# Substitutions in a nanobody designed against a gamma-glutamyl cyclotransferase

The target is an AIG2-like gamma-glutamyl cyclotransferase from Alphaproteobacteria.

Target sequence: MTSGSAGDKPERVWGFYYGGLINPKVMQQLGMAPAAQDVAMLPGYELQISPLMNLVRNDRQAAYGLLLLLTHDEIAHVYGQLKAKYYPYPVLARDREGRERAALCYLLPKLEPGQAEAQYVTNLLEPATALGFPGWYLDRIRSFLPR

Starting nanobody, numbered sequentially along the chain: EVQLVESGGGLVQPGGSLRLSCAASGRTGSLEIYAWFRQAPGQEREFVAGILRIDDFTLYADSVRGRFTNSRDNSKNTLYLQMNSLRAEDTAVYYCAASDDLGTNIRDPYSDEFYWGQGTLVTVSS

The two are predicted to dock like this:
């Protein structure tokens, strides 16, 4: 029997985040304090914004985002307050050095048709550029702007 | 230029409910942050609830979480605060606030980056 009188910090979970949380101003407003973060790519998934952010399976594509090490409470605050219910799926994300990390990725199982809001897409481009996402991916994000 | 106008305040018994509205007009398309603050007599203005335009993330003061619901209607440029299970300590003038800068500290009632409404009085008394 082990004595466990000293409190450990809350357990943290790696997640792959591809939406509003890639913006550091959003993290600041929400009071997020990730214990670690890294820029990452998720092979086999394709970005969709219609109107909500999602990834869908596509073996010829990839998505870019952040790996964030967050507490369960922080994750619950993010996803428990969204109007659509996202579900966690296990994924293997790849860092800039090509190393794989298991993470949870929150996805919508079904998208309704719709159009992305222009301001939302525009606000995503600045942090995506600052994080160094590749030009083709920035073009993918831009493709969701209304005509 | 953004104008904010609150409505829906009034007198209510403890345990009752009220719904506040904040109608936004002017150049509202650039707004990124929406918030409710309140100020009781003799007290400092305090944060109540907020919503970020990006992904509609919501935030609440601990004192109101679970009782108040903040929401936004895109088509009407209107912010709502549904207040349930009201208590005497919720008595205050409630202010709507908005900012066009996502970097504005949403919890800071003294930020000069907010546009402010004129307030609506909520009184919770038996």
């Amino acid at each position: 029997m082990t004595s466990g009188s000293a409190g450990d910090k809350p357990e943290r979970v790696w997640g792959f985040y591809y939406g509003g949380l890639i913006n550091p101003k959003v993290m600041q407003q929400l009071g997020m304090a990730p214990a670690a973060q890294d820029v990452a790519m998720l092979p086999g998934y394709e970005l969709q914004i219609s109107p909500l952010m999602n990834l869908v399976r596509n073996d010829r594509q990839a998505a870019y985002g952040l790996l964030l090490l967050l507490t369960h409470d922080e994750i619950a605050h993010v996803y428990g307050q969204l109007k659509a219910k996202y579900y966690p799926y296990p994924v293997l994300a790849r860092d800039r050095e090509g190393r794989e990390r298991a993470a949870l990725c929150y996805l919508l199982p079904k998208l309704e048709p719709g159009q992305a809001e222009a301001q939302y897409v525009t606000n995503l481009l600045e942090p995506a550029t600052a994080l160094g996402f590749p030009g083709w991916y920035l073009d993918r994000i831009r493709s969701f702007l209304p005509r | 230029e953004v104008q904010l106008v609150e409505s829906g305040g009034g007198l209510v018994q403890p345990g009752g409910s009220l719904r506040l509205s904040c109608a936004a007009s002017g150049r509202t398309g650039s707004l990124e942050i929406y918030a409710w603050f309140r100020q009781a007599p003799g007290q400092e203005r305090e944060f109540v609830a907020g919503i970020l335009r990006i992904d509609d993330f919501t935030l609440y003061a601990d004192s109101v979480r679970g009782r108040f619901t903040n929401s936004r209607d895109n088509s009407k440029n209107t912010l709502y605060l549904q207040m349930n299970s009201l208590r005497a300590e919720d008595t205050a003038v409630y202010y709507c606030a908005a900012s066009d800068d996502l970097g504005t500290n949403i919890r800071d009632p003294y930020s000069d980056e907010f546009y402010w409404g004129q307030g609506t009085l909520v009184t919770v008394s038996s």

All structures and binding effects described here are computed predictions rather than measurements.

1. The first mutant changes I to V at position 54 and D to E at position 55, in the binder's CDR2. I54 rests against target G20, V26 and Y120, while D55 hydrogen-bonds to Y120 and the G20 backbone. Per the model, the pair probably enhances recognition of the target. V54 gives up G20, and E55 keeps both hydrogen bonds and adds target G19, perhaps through its longer reach. This mutant becomes the template for further substitutions.

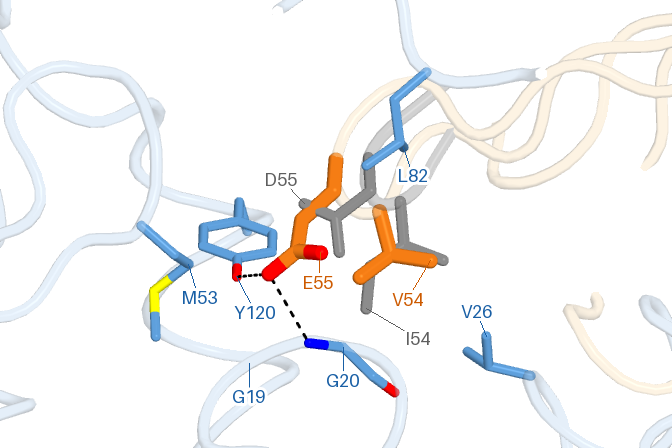
I to V at position 54 and D to E at 55 near target G19, G20 and Y120, with old side chains gray, new ones orange and target residues blue. Each close-up shows one of several predicted models, with close polar atoms joined by dashes; a bond that most other predictions lack is treated as absent in the text.

2. Next come D to W at position 56, which has no steady target contact, and G to T at position 103, which grazes target K25 and Q29. Upon these substitutions, the complex is predicted to form less readily. W56 only brushes target E117, and T103 leans on K25. These contacts do not explain the loss.

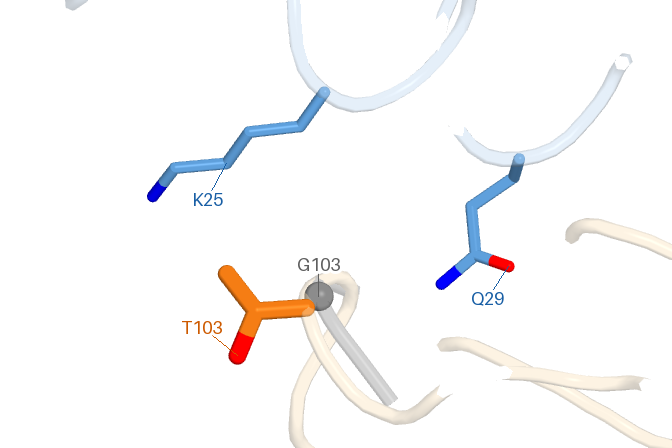
G to T at position 103, beside target K25 and Q29.

3. The substitutions are L to E at position 52 and L to M at position 59. Both leucines touch target L30, and L52 also meets target Q29. Carrying the pair, the binder is expected to be greatly impaired in binding relative to the template. No reliable arrangement of the complex emerges. Placing a charge against the nonpolar L30 is a plausible cause.

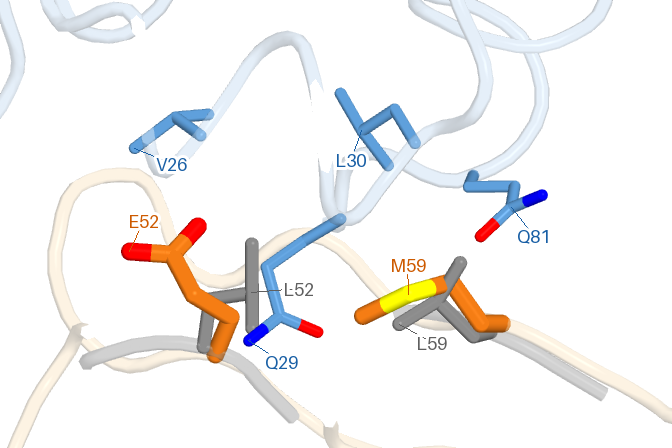
L to E at position 52 and L to M at 59, near target Q29, L30 and Q81.

4. This mutant has E to F at position 55, which hydrogen-bonds to target G20 and Y120, and L to Y at position 102, which lies against target K25. Versus the template, it is probably a much weaker binder. The model cannot place it with confidence; lost hydrogen bonds or crowding by either ring might be responsible.

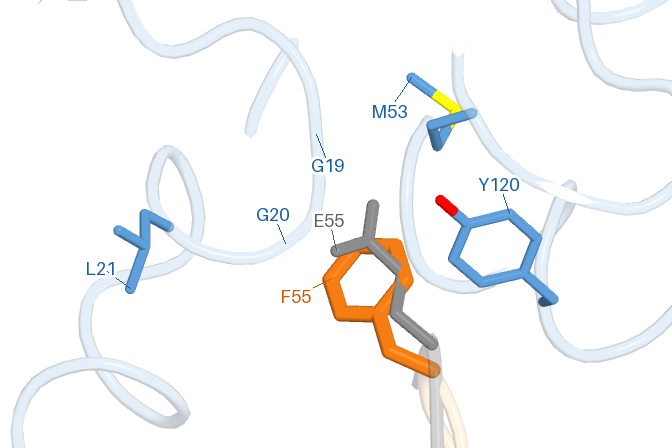
E to F at position 55, near target G19, G20 and Y120.

5. R to D at position 53 replaces the salt-bridge partner of target E117, and E to V at position 55 replaces the partner of target G20 and Y120. Per the model, the pair probably impairs recognition severely. D53 sits close to the like-charged E117, and V55 touches target G20 and V26 without hydrogen bonding. Repulsion and lost polar contacts may both contribute.

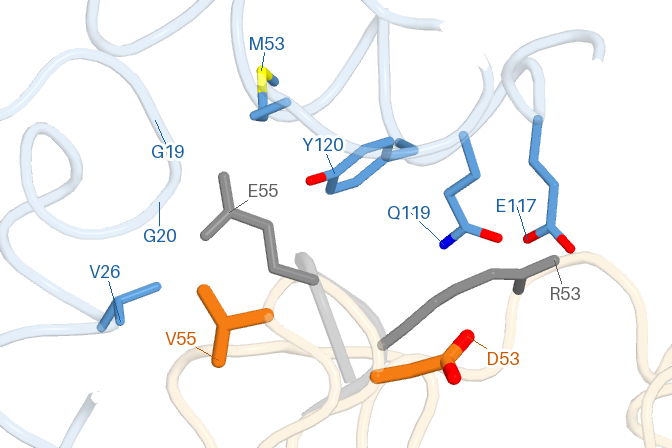
R to D at position 53 and E to V at 55, near target G20, E117 and Y120.

6. S to R at position 30, which lacks a steady contact, accompanies L to F at position 52, which rests on target Q29 and L30. Upon these substitutions, the modelled complex forms far less readily. R30 just reaches target Q119, and F52 keeps the leucine's partners. The contacts offer no clear cause, though the ring may fit poorly.

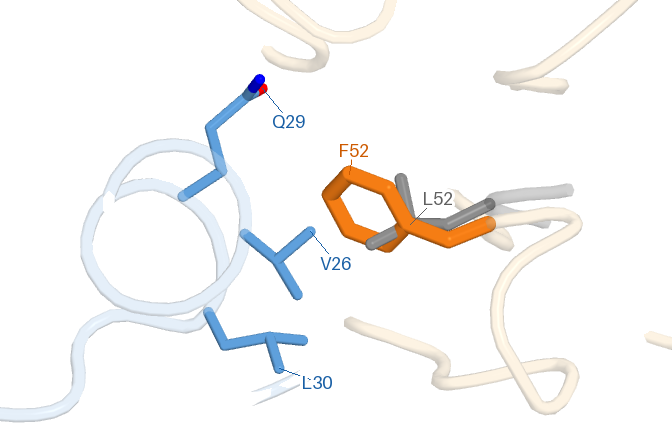
L to F at position 52, beside target V26, Q29 and L30.

7. D to W at the noncontacting position 56 returns, now with F to V at position 57. F57 occupies a hydrophobic patch of target V26, L30, V78 and L82. Carrying both, the binder is predicted to be greatly impaired relative to the template. V57 retains only L30 and L82, while W56 skims target Q81 and E117. Valine likely underfills the patch, though the tryptophan may share the blame.

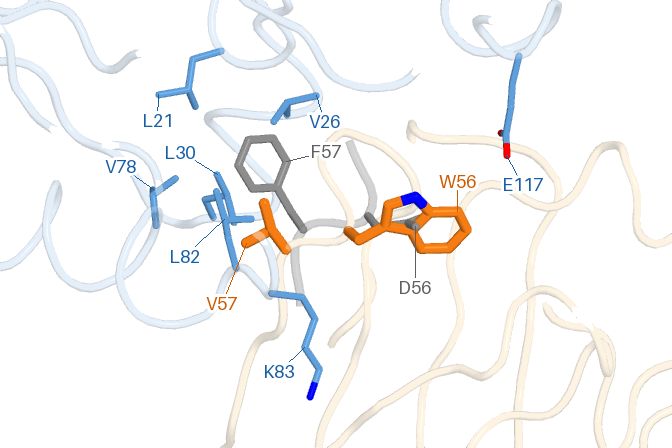
D to W at position 56 and F to V at 57, near target L30, V78, L82 and E117.

8. The substitutions are E to N at position 32, which hydrogen-bonds from CDR1 to target Q119 and N123, and E to H at position 55, which bonds to target G20 and Y120. Versus the template, this mutant is probably about as good a binder. N32 keeps both partners, H55 moves to target M53, and binder D101 gains a salt bridge to target K25. New contacts may offset the lost ones. Neither substitution is kept.

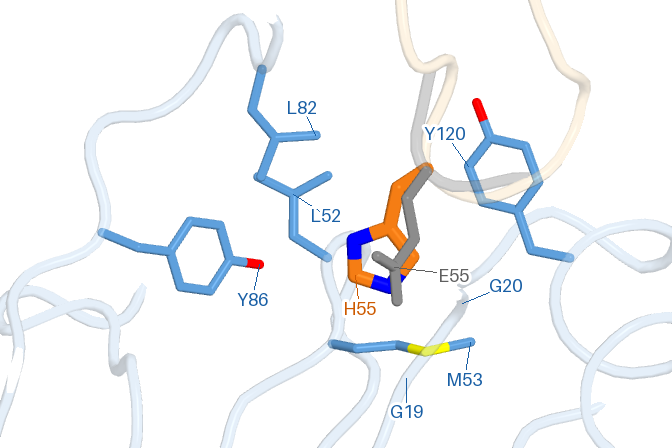
E to H at position 55, near target G20, M53 and Y120.

9. R to N at position 53, the partner of target E117, comes with L to I at position 102, which contacts target K25 and Q29. Per the model, the pair probably leaves recognition intact. N53 only grazes target E117 and Y120, while I102 keeps its backbone bond to Q29 and adds target V26. The salt bridge appears dispensable, or its loss compensated. The template stays unchanged.

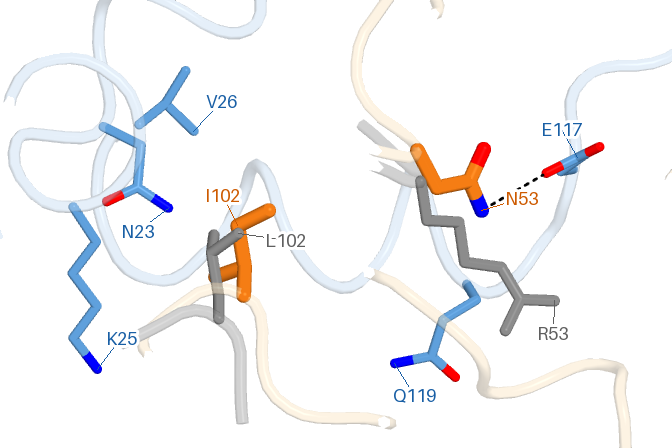
R to N at position 53 and L to I at 102, near target K25, V26 and E117.

10. This mutant has F to Y at position 57, in the hydrophobic patch, and L to Q at position 102, against target K25. Upon these substitutions, the complex is expected to form less readily. Y57 keeps the same neighbours, and Q102 trades K25 packing for a hydrogen bond to target N23. Either new polar group may be costly where nonpolar packing served before.

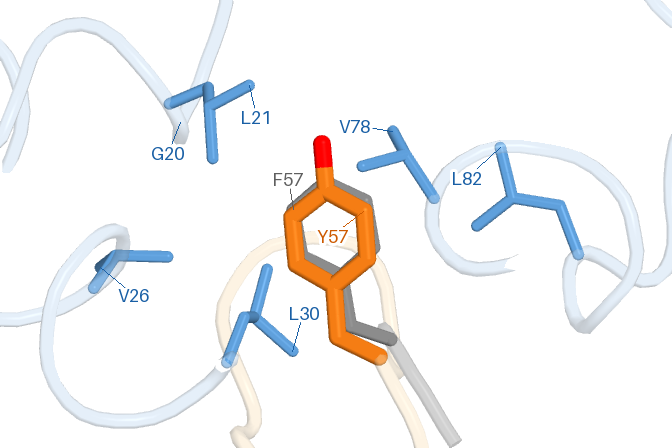
F to Y at position 57, among target V26, L30, V78 and L82.

11. CDR3 receives S to D at position 99, which makes no steady contact, and N to E at position 105, which brushes target Q29. Carrying these, the binder is improved in predicted binding relative to the template. The contacts at both positions are unchanged and do not explain the gain, although added negative charge might attract target K25 from a distance. Both substitutions join the template.

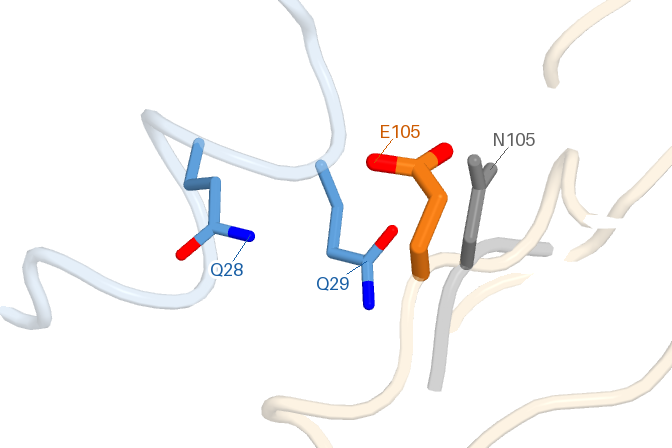
N to E at position 105, near target Q28 and Q29.

12. F to L at position 57, in the hydrophobic patch, is paired with R to H at position 107, which hydrogen-bonds to the backbone of target Q29. Versus the template, the mutant is probably the weaker binder. L57 loses target V26 and L82, and H107 only skims Q29. Reduced packing, the missing bond or both may account for this.

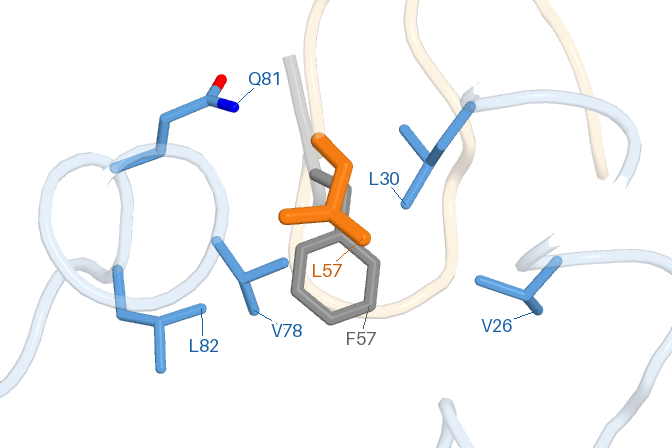
F to L at position 57, among target V26, L30, V78 and L82.

13. CDR1 receives S to Y at position 30, which grazes target Q119, and E to Y at position 32, which bonds to target Q119 and N123. Per the model, the pair probably impairs recognition. Y30 stays peripheral. Y32 bonds to the Q119 backbone and touches N123 without a hydrogen bond, a loss that may matter.

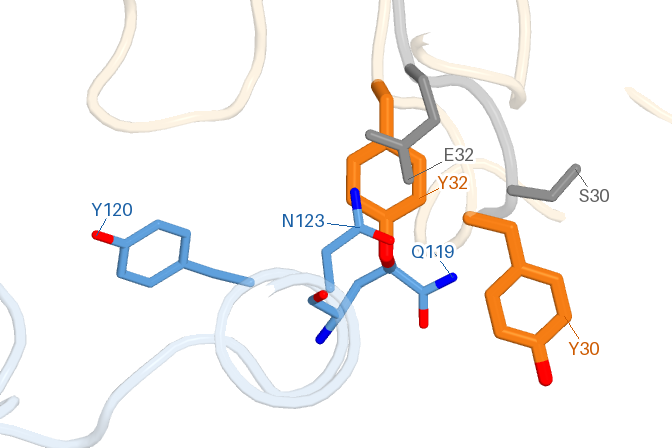
S to Y at position 30 and E to Y at 32, near target Q119 and N123.

14. The substitutions are T to H at position 58, which bonds to target Q81 through backbone and side chain, and I to T at position 106, which lies against target Q29 and bonds to it through the backbone. Upon these changes, the complex is predicted to form far less readily. No dependable structure results, so the cause is uncertain; the threonine hydroxyl or the isoleucine packing may be missed.

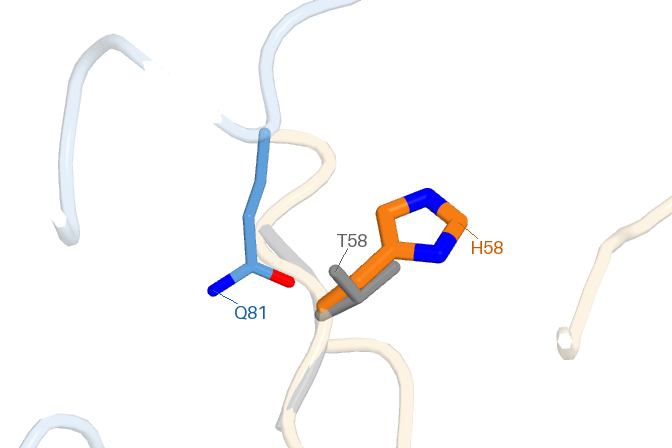
T to H at position 58, laid onto the template's pose beside target Q81.

15. E to Q at position 32, the partner of target Q119 and N123, accompanies R to L at position 53, which contacts target E117 and Q119. Carrying both, the binder is expected to be improved relative to the template. Q32 and the L53 backbone both bond to N123. Binder R72 now supplies the salt bridge to E117, and binder D56 bonds to target Y120 as V54 and E55 leave it. This redistribution may underlie the gain. Both substitutions join the template.

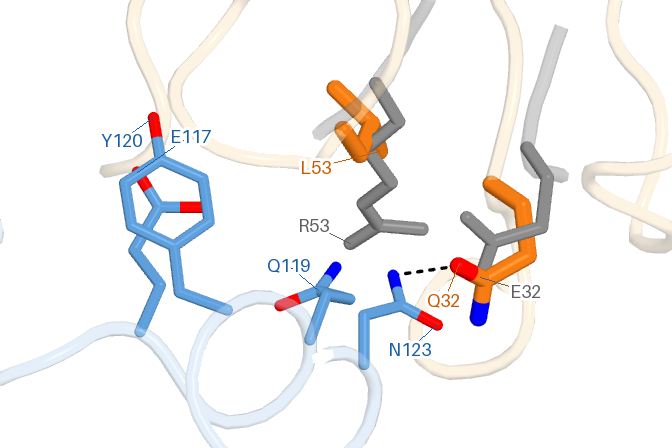
E to Q at position 32 and R to L at 53, near target E117, Q119 and N123.

16. This mutant has E to M at position 55, now resting on target M53, and I to N at position 106, against target Q29. Versus the template, it is probably a far weaker binder. Its placement on the target is unresolved. The result fits a preference for polarity at 55, for nonpolar packing at 106, or both.

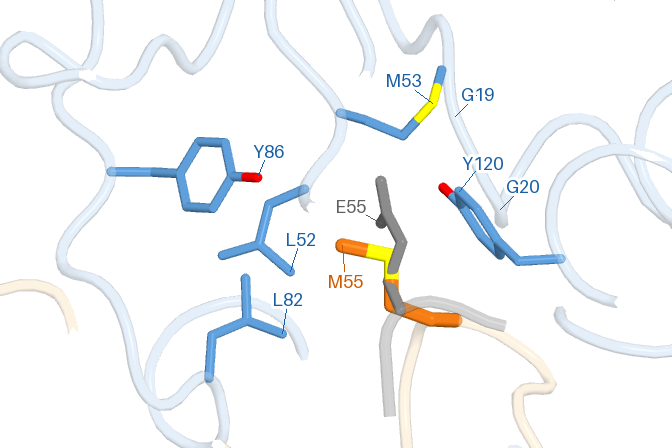
E to M at position 55, near target G20, M53 and Y120.

17. L to R at position 59 replaces a neighbour of target L30, and D to W at position 101 replaces the salt-bridge partner of target K25. Per the model, the pair probably impairs recognition severely. No trustworthy complex is obtained. A charge beside L30 and the removal of the acid facing K25 are both plausible causes.

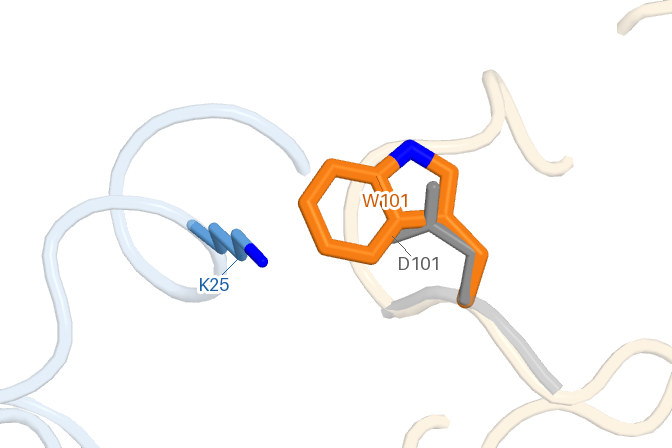
D to W at position 101, laid onto the template's pose beside target K25.

The best design is mutant 15, predicted to bind far better than the starting nanobody. It carries E to Q at position 32, R to L at 53, I to V at 54, D to E at 55, S to D at 99 and N to E at 105, and its interface is modelled with confidence.

Final sequence: EVQLVESGGGLVQPGGSLRLSCAASGRTGSLQIYAWFRQAPGQEREFVAGILLVEDFTLYADSVRGRFTNSRDNSKNTLYLQMNSLRAEDTAVYYCAADDDLGTEIRDPYSDEFYWGQGTLVTVSS

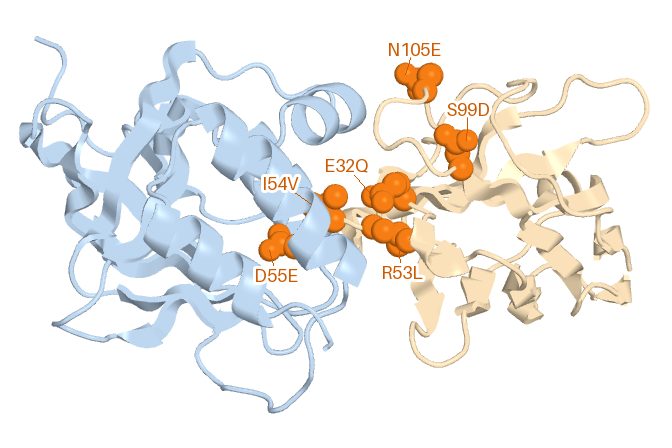
The whole final complex, with the target pale blue, the binder pale orange and side chains that differ from the start as orange spheres.

Against this target, the predictions favor a nonpolar centre in CDR2. Binder F57 covers target G20, L21, V26, L30, V78 and L82, with V54 against V26 and leucines 52 and 59 against L30. CDR3 holds target Q29 through the backbones of L102, T104 and I106 and the side chain of R107, while binder D101 pairs with target K25. Polar contacts complete the site: binder Q32 and the L53 backbone meet target N123, binder D56 meets target K83 and Y120, binder T58 meets target Q81, and framework R72 and N74 meet target E117.

Because every substitution comes in a pair, single-position preferences remain inferences. The predictions favor an amide or acid at binder position 32, a polar residue at 55, and the acidic pair at 99 and 105. They argue against replacing F57 or I106, introducing charge at 52 or 59, placing an acid at 53 beside target E117, and adding aromatic bulk around the edge of the interface.